# Nanobody substitutions against a TIGR00282 family metallophosphoesterase

The most distinctive residue of this site on the target, a TIGR00282 family metallophosphoesterase from Erysipelotrichia, is a glutamate that projects from a helix. The starting nanobody surrounds it with side chains from both its loops and its framework.

Target sequence: MLRVLFVGDIVGKQGRKALSNHLPFLQEKYNYDLLIVNGENSAHGKGITKKIYDFFINLGVDCITMGNHTFSKDNIFTFIDDAGKLIRPANLEPENFGKAVHLIEFKNKKIGIFNVCGSIFMTNTTKTPFEALEKLLKDNPCDIKIVDIHAEATSEKYAFMQYFKKEVQMIVGTHTHIQTADEAIFDRCAFICDVGMTGPYNSVLGRDTDEVLTSMLDEIKTRYTISTEEAILSAVVVDIDLSELKAIKIERIQIRP

Starting nanobody (VHH): QVQLVESGGALVQPGGSLRLSCAASGFTGRPLQMSWYRQAPGKEREWVAAILFSPDSASYEDSVKGRFTISRDDARNTVYLQMNSLKPEDTAVYYCARRIKEGGLRLKYWGQGTQVTVSS

Co-folded model of the target and the binder:
């Protein structure tokens, strides 16, 4: 049996704080084997820094997935190729920095963690998530496949799951910051359309409410600002049968302030 | 040969205070967290509190929040549970546990337990 905890889009300082504050409880309650986080908003809402990468590693995170903001901070180029537990979307420009797969040995099985971006309503993608994952799976044979699809369009995420459901054991969506109540198992695959964010709860998707409202309603240019309100933690727990190579359970987690 | 040794369990009056200690030795894996559990007679073992090694972040079961404080002394490789405002329902054997990451695995080790009795 493999139990995976996947924590959705970590947003800024409050998101990082919520992760560390709740992790002792989550480990004791769920007794998970692997901890995966989406870190693409962890540095003030866009990207990740070396210091924040080390923070996640020190927490015992086994893999950090990213999204369309992977390259938003120039500092990423100073460390991404040496960050062994950080993966980024395979089909995001530029393709030649970092990696899109992390392989882990667990109980004589090879576990692959994969990261792709959706193409619909997304920028800087080089190919569809279907093409990207097919190539990754061919190039990185393993027993268990866990995929973070960082995508806007719910139809693209559902089509992606339906296409891969007989081969992949876990597909989770990220990006929209709203946890969807659609967690289910299709064939061998545990799926949720969006895990949701781990970030400021009383906010607009992690952004400061007054800043967003001023921009939208008063038509005044504002500075992108992350809320300082207490964070919600959003996650899923998935149980994967290692002998049958299939997911057998998925559970949604929300811990509101 | 890893070892966790609890101490400090005693008989105490309701409303009293007690400090439990858990000394760790022989561990080579990367430490993740230390935890306290308790087991009352005829009941299942239940989680009480946990603290991370990095950052210094603690969590508590609802019934002990505000009364119990978990802390650690890294120089002595020891974790503590300060228990205040003790109630008869806190009577249990208290166990410490340590989680480490070694060879890609999350391993959990238990101490032998220390008896806490809250009775008039």
């Amino acid at each position: 049996m493999l139990r995976v905890l996947f924590v959705g889009d970590i947003v800024g300082k409050q998101g990082r704080k919520a992760l560390s504050n709740h992790l002792p409880f989550l480990q004791e309650k769920y007794n998970y084997d692997l901890l995966i986080v989406n870190g693409e908003n962890s540095a003030h809402g866009k990207g990740i820094t070396k210091k924040i990468y080390d923070f996640f590693i020190n927490l015992g995170v086994d893999c950090i997935t990213m999204g369309n903001h992977t390259f938003s901070k120039d500092n990423i180029f100073t460390f991404i190729d040496d960050a062994g537990k950080l993966i980024r979307p395979a089909n995001l420009e530029p393709e030649n920095f970092g990696k899109a797969v992390h392989l882990i040995e667990f109980k004589n099985k090879k576990i692959g963690i994969f990261n792709v971006c959706g193409s619909i309503f997304m920028t800087n993608t080089t190919k569809t998530p279907f093409e990207a994952l097919e190539k990754l799976l061919k190039d990185n044979p393993c027993d268990i496949k866990i995929v973070d699809i960082h995508a806007e369009a719910t139809s693209e995420k559902y089509a992606f799951m339906q296409y891969f459901k007989k081969e992949v054991q876990m597909i989770v969506g990220t990006h929209t910051h709203i946890q969807t109540a659609d967690e289910a198992i299709f064939d061998r695959c545990a799926f949720i359309c969006d895990v949701g964010m781990t970030g400021p709860y009383n906010s607009v998707l992690g952004r400061d409410t007054d800043e967003v409202l001023t921009s939208m309603l008063d038509e005044i240019k504002t500075r992108y600002t992350i809320s300082t309100e207490e964070a919600i933690l959003s996650a899923v727990v998935v149980d994967i049968d290692l002998s049958e190579l299939k997911a057998i359970k998925i559970e949604r987690i929300q811990i509101r302030p | 040969q890893v070892q966790l040794v609890e101490s400090g369990g005693a008989l105490v009056q309701p409303g009293g205070s007690l400090r439990l200690s858990c000394a760790a030795s022989g561990f080579t894996g990367r430490p993740l967290q230390m935890s306290w559990y308790r087991q009352a007679p005829g009941k299942e073992r239940e989680w009480v509190a946990a603290i991370l090694f990095s950052p210094d972040s603690a969590s508590y079961e609802d019934s002990v929040k505000g009364r119990f404080t978990i802390s650690r002394d890294d120089a002595r490789n020891t974790v503590y549970l300060q228990m205040n405002s003790l109630k008869p329902e806190d009577t249990a054997v208290y166990y410490c546990a340590r989680r480490i990451k070694e060879g890609g695995l999350r391993l959990k080790y238990w101490g032998q337990g220390t008896q806490v009795t809250v009775s008039s």

All structures and binding outcomes here are computational estimates, and none has been measured. Numbering is sequential along each chain and follows no antibody scheme.

That glutamate is target E28. In the starting model it accepts hydrogen bonds from binder Q33, S35 and Y37 and forms salt bridges with binder R99 and K108. The binder's CDR2 lies along the same helix, around target S20 to F25, while CDR3 reaches the loops bearing target D33 and D62.

## Trial 1: S59T

The calculation strongly disfavors S59T relative to the starting design. Binder S59, in CDR2, rests against target P24 and F25. Threonine keeps the hydroxyl and adds a methyl group next to the backbone, which may crowd the helix. The variant has no reliable pose, so this is only an inference.

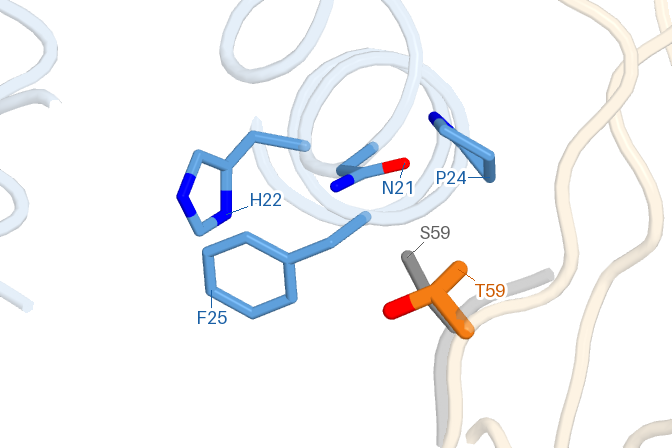
Binder S59T laid onto the earlier design's pose, with the old side chain in gray, the new one in orange and target N21, H22, P24 and F25 in blue. Here and below, any dashes link polar atoms that lie close in one sampled model; the text goes by what most predictions agree on, which may be fewer bonds.

## Trial 2: S57Y

S57Y, also in CDR2, is expected to hurt a great deal. The binder serine sits against target S20 and hydrogen bonds to that residue's backbone and to target N21. With tyrosine, the complex cannot be modelled confidently. A large ring probably cannot put its hydroxyl where these short-range bonds need it.

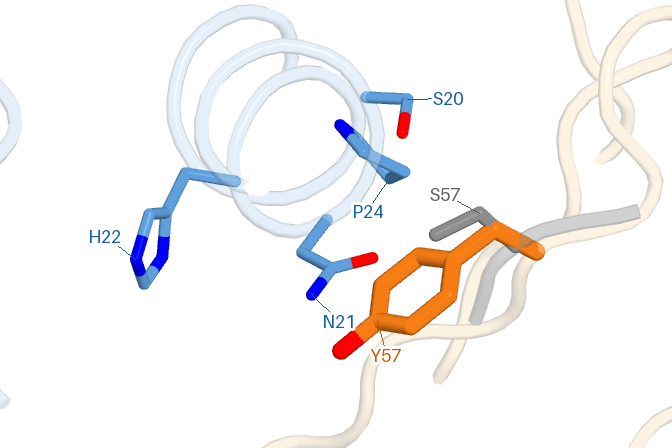
Binder S57Y beside target S20, N21, H22 and P24.

## Trial 3: R106T

In CDR3, R106T is heavily disfavored. Binder R106 lies against target Y32 and D33, hydrogen bonds to target Q27 and the backbones of D33 and G60, and forms a salt bridge with D62. Threonine has neither the reach nor the charge for this arrangement, which may be why no dependable pose emerges.

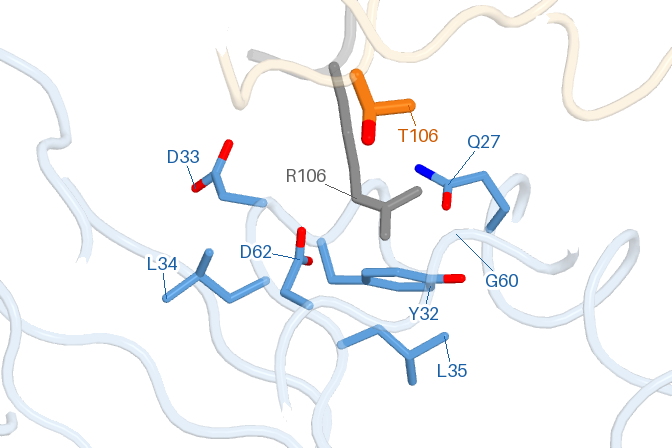
Binder R106T with target residues including Q27, Y32, D33, G60 and D62.

## Trial 4: S59Q

S59Q is expected to hurt badly compared with the starting design, which remains the best design so far. Glutamine is polar like serine but much longer, and the space beside target P24 and F25 may not hold it. Its own contacts are unknown because the binder's placement is uncertain.

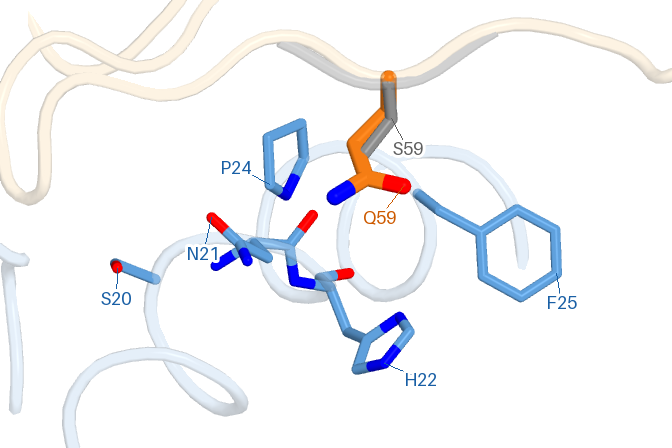
Binder S59Q superimposed on the earlier pose, near target S20, N21, P24 and F25.

## Trial 5: A50V

The CDR2 substitution A50V is disfavored by a wide margin. The methyl group of binder A50 meets the ring of target P24, whereas the valine variant yields no trustworthy pose. Both side chains are nonpolar, so size is the likelier cause: the extra methyl groups could hold the helix away from the binder.

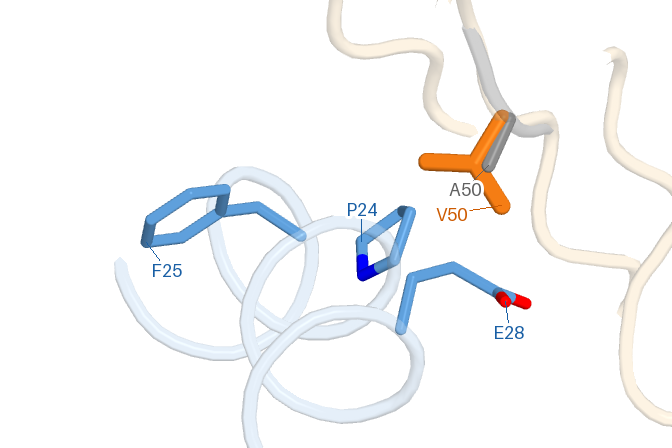
Binder A50V placed on the earlier pose, with target P24, F25 and E28.

## Trial 6: S59P

With S59P, the calculation strongly disfavors the design. No convincing pose remains to show what replaces serine's contacts with target P24 and F25. Proline adds bulk, removes the hydroxyl and backbone NH, and restricts the backbone. Any of these changes could disturb the fit.

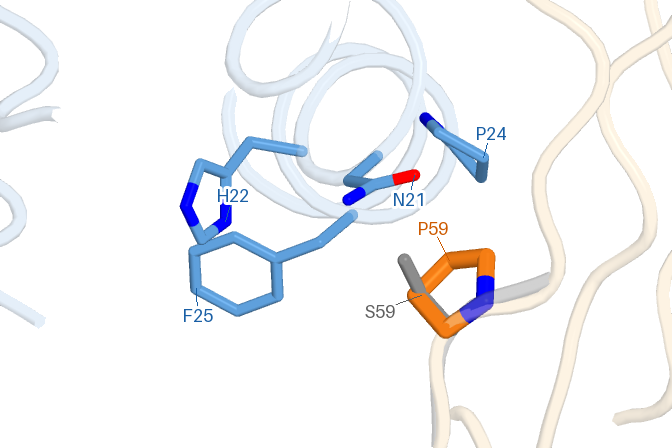
Binder S59P overlaid on the earlier pose, beside target N21, H22, P24 and F25.

## Trial 7: S59Y

S59Y is expected to hurt severely. An aromatic ring could in principle stack on target P24 or F25, which the serine touches, but the model finds no reliable arrangement. Threonine, glutamine, proline and tyrosine differ chemically yet are all larger than serine, which suggests that binder position 59 has little spare room.

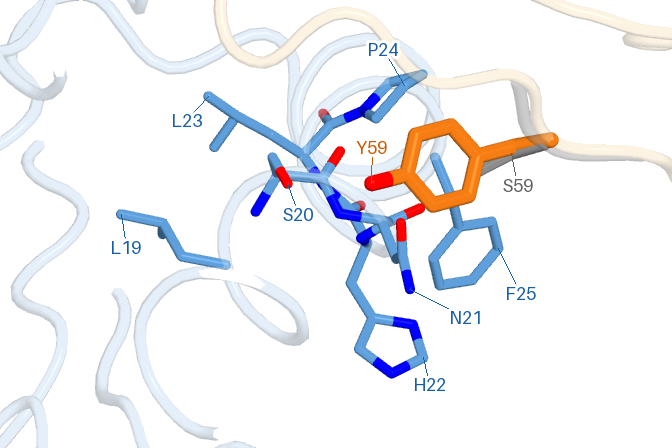
Binder S59Y laid onto the earlier pose, along target L19 through F25.

## Trial 8: R106N

R106N is disfavored, so the starting design stays in place. Asparagine only grazes target Q27, Y32 and D33, giving up arginine's hydrogen bonds and its salt bridge to target D62.

Elsewhere, binder Q33 gains a hydrogen bond to target Q27, and binder R30 stops resting on target N58. Binder R30 also approaches the like-charged target K85, while binder K101 is no longer close to it. The main cost is probably that a short, neutral amide cannot reach arginine's partners.

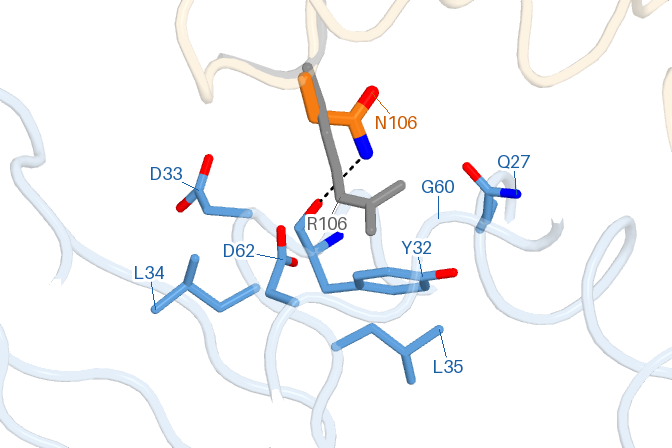
Binder R106N with target Q27, Y32, D33, G60 and D62 among the residues drawn.

## Trial 9: R30S

The CDR1 substitution R30S is expected to make little difference, and it is not carried forward. Binder R30 hydrogen bonds to the backbones of target I57 and N58 and leans on N58. Serine makes no consistent target contact, although binder Q33 gains packing against target P24. The arginine's bonds seem to be worth little overall, perhaps because ordering a long, flexible side chain offsets their benefit.

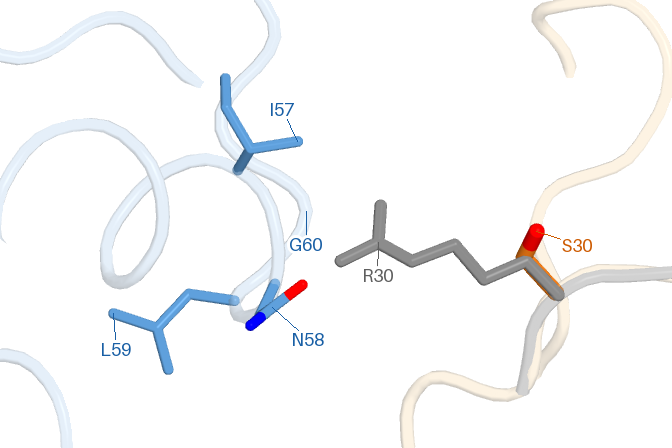
Binder R30S near target I57, N58, L59 and G60.

## Trial 10: P55T

The calculation favors P55T, and this CDR2 variant becomes the best design so far. Binder P55 sits against target S20, F55 and L59, and threonine trades that packing for a hydrogen bond to S20.

Other contacts shift too. Binder S57 gains a hydrogen bond to target S20, binder S54 settles against target N58, and binder Q33 meets target P24, while binder R30 loses its packing on N58. The benefit may come from the new hydroxyl, from freeing the loop of proline's constraint, or from both.

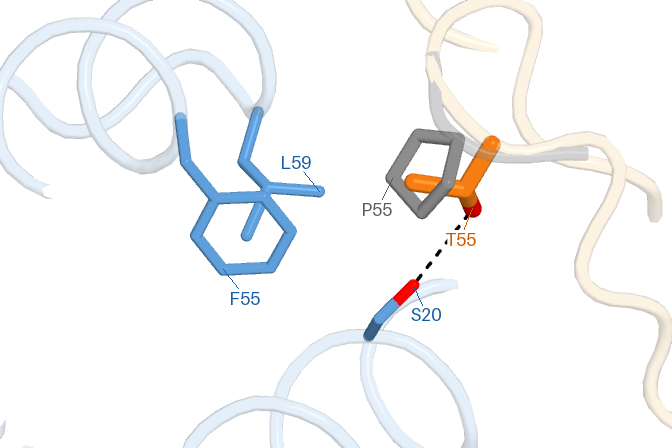
Binder P55T with target S20, F55 and L59.

## Trial 11: R30F

Added to P55T, R30F is expected to help, and the best design so far now carries both. Binder R30's remaining hydrogen bond, to the backbone of target I57, gives way to a phenyl ring lying on target N58. Binder R106 also loses its hydrogen bond to target Q27.

A rigid ring may cover this surface more effectively than arginine does. Serine also removes the charge but brings no gain, which points to packing as the cause, although that trial lacks P55T.

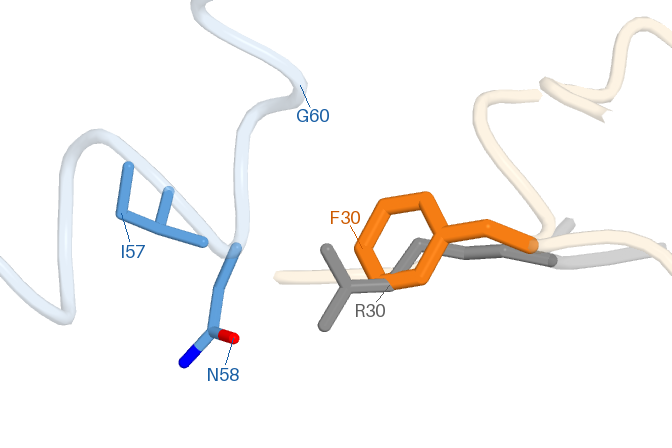
Binder R30F beside target I57, N58 and G60.

## Trial 12: L52I

Against the design carrying P55T and R30F, L52I is disfavored. Binder L52, in CDR2, contacts target S20, L23 and P24. Isoleucine keeps L23 and P24 but exchanges S20 for target L59. Packing is also lost between binder Q33 and target P24, binder S35 and target E28, and binder S54 and target L59. Moving the branch closer to the backbone appears to unsettle the surrounding fit, even at the same side-chain size.

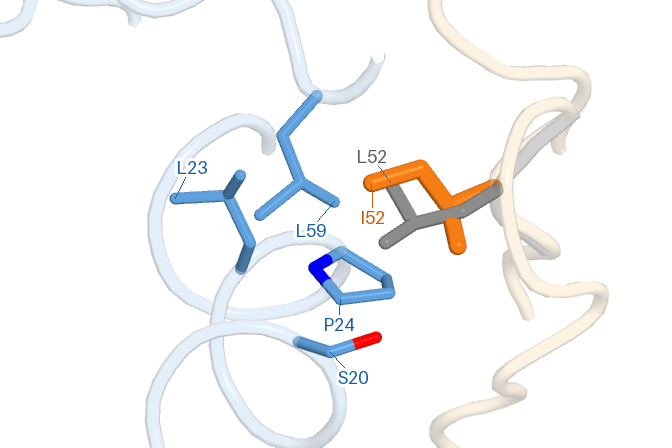
Binder L52I among target S20, L23, P24 and L59.

## Trial 13: R106E

R106E is expected to hurt the best design so far substantially. Glutamate only brushes target Q27 and Y32, losing arginine's bonds to the backbones of target D33 and G60 and its salt bridge with D62. Binder Q33 also loses its hydrogen bond to the target P24 backbone and its packing on Q27, and binder S35 no longer presses against target E28.

A negative charge is probably repelled by target D33 and D62. Since neutral replacements are disfavored too, the loss of arginine's own interactions likely matters as well.

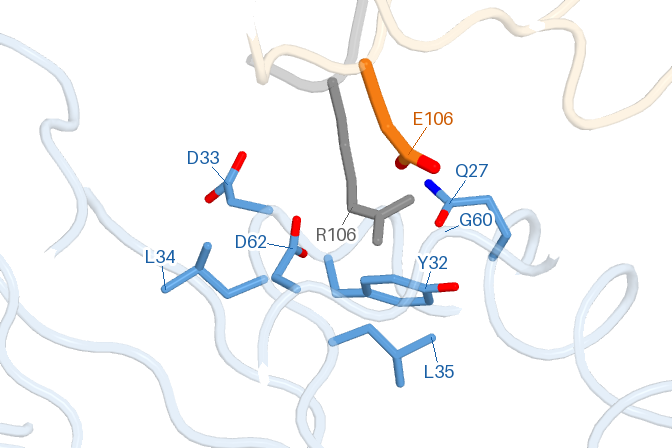
Binder R106E with nearby target residues including Q27, Y32, D33, G60 and D62.

## Trial 14: A58G

A58G, in CDR2, is strongly disfavored and is not kept. Binder A58 makes only glancing contact with target N21, and glycine has no steady contact, so direct contacts do not explain the size of the effect.

Binder T55 and S57 each lose a hydrogen bond to target S20, and binder S35 loses packing on target E28, although binder R106 regains its bond to target Q27. Glycine may loosen the backbone that positions CDR2.

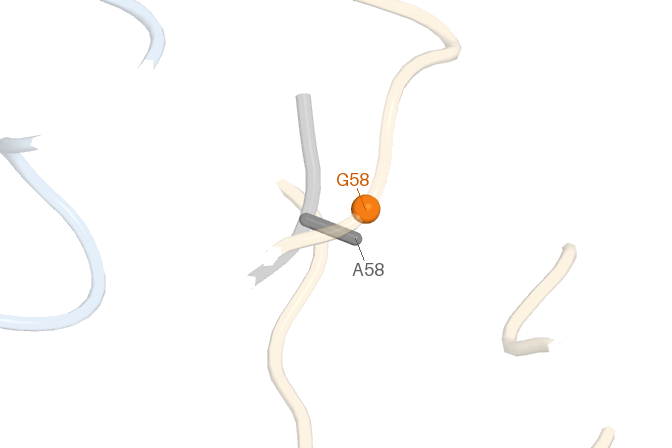
Binder A58G, with no target residue close enough to be drawn.

## The design with R30F and P55T

The best design overall carries R30F and P55T. The calculation strongly favors it over the start and predicts its interface with confidence.

Final sequence: QVQLVESGGALVQPGGSLRLSCAASGFTGFPLQMSWYRQAPGKEREWVAAILFSTDSASYEDSVKGRFTISRDDARNTVYLQMNSLKPEDTAVYYCARRIKEGGLRLKYWGQGTQVTVSS

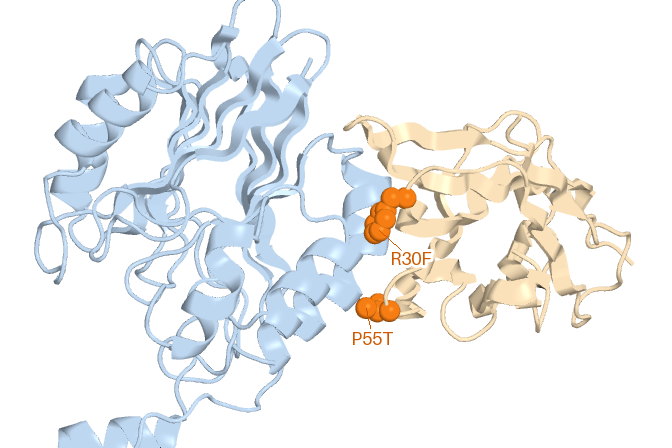
The whole final complex, with the target in pale blue, the binder in pale orange and the R30F and P55T side chains as orange spheres.

The predictions favor a binder that surrounds target E28 with hydrogen-bond donors (binder Q33, S35 and Y37) and positive charges (binder R99 and K108), though no trial varies these positions. At the acidic loops around target D33 and D62, they favor a long, positive arginine at binder position 106 over threonine, asparagine or glutamate.

Along the helix at target P24 and F25, the preferred binder residues are small ones at A50 and S59, with leucine at position 52. Near target S20 and N21, the predictions favor the compact hydroxyl side chains of binder T55 and S57, and against target N58 they favor an aromatic ring at binder position 30. They argue against extra bulk at binder positions 50, 57 and 59, isoleucine at 52, and glycine at 58.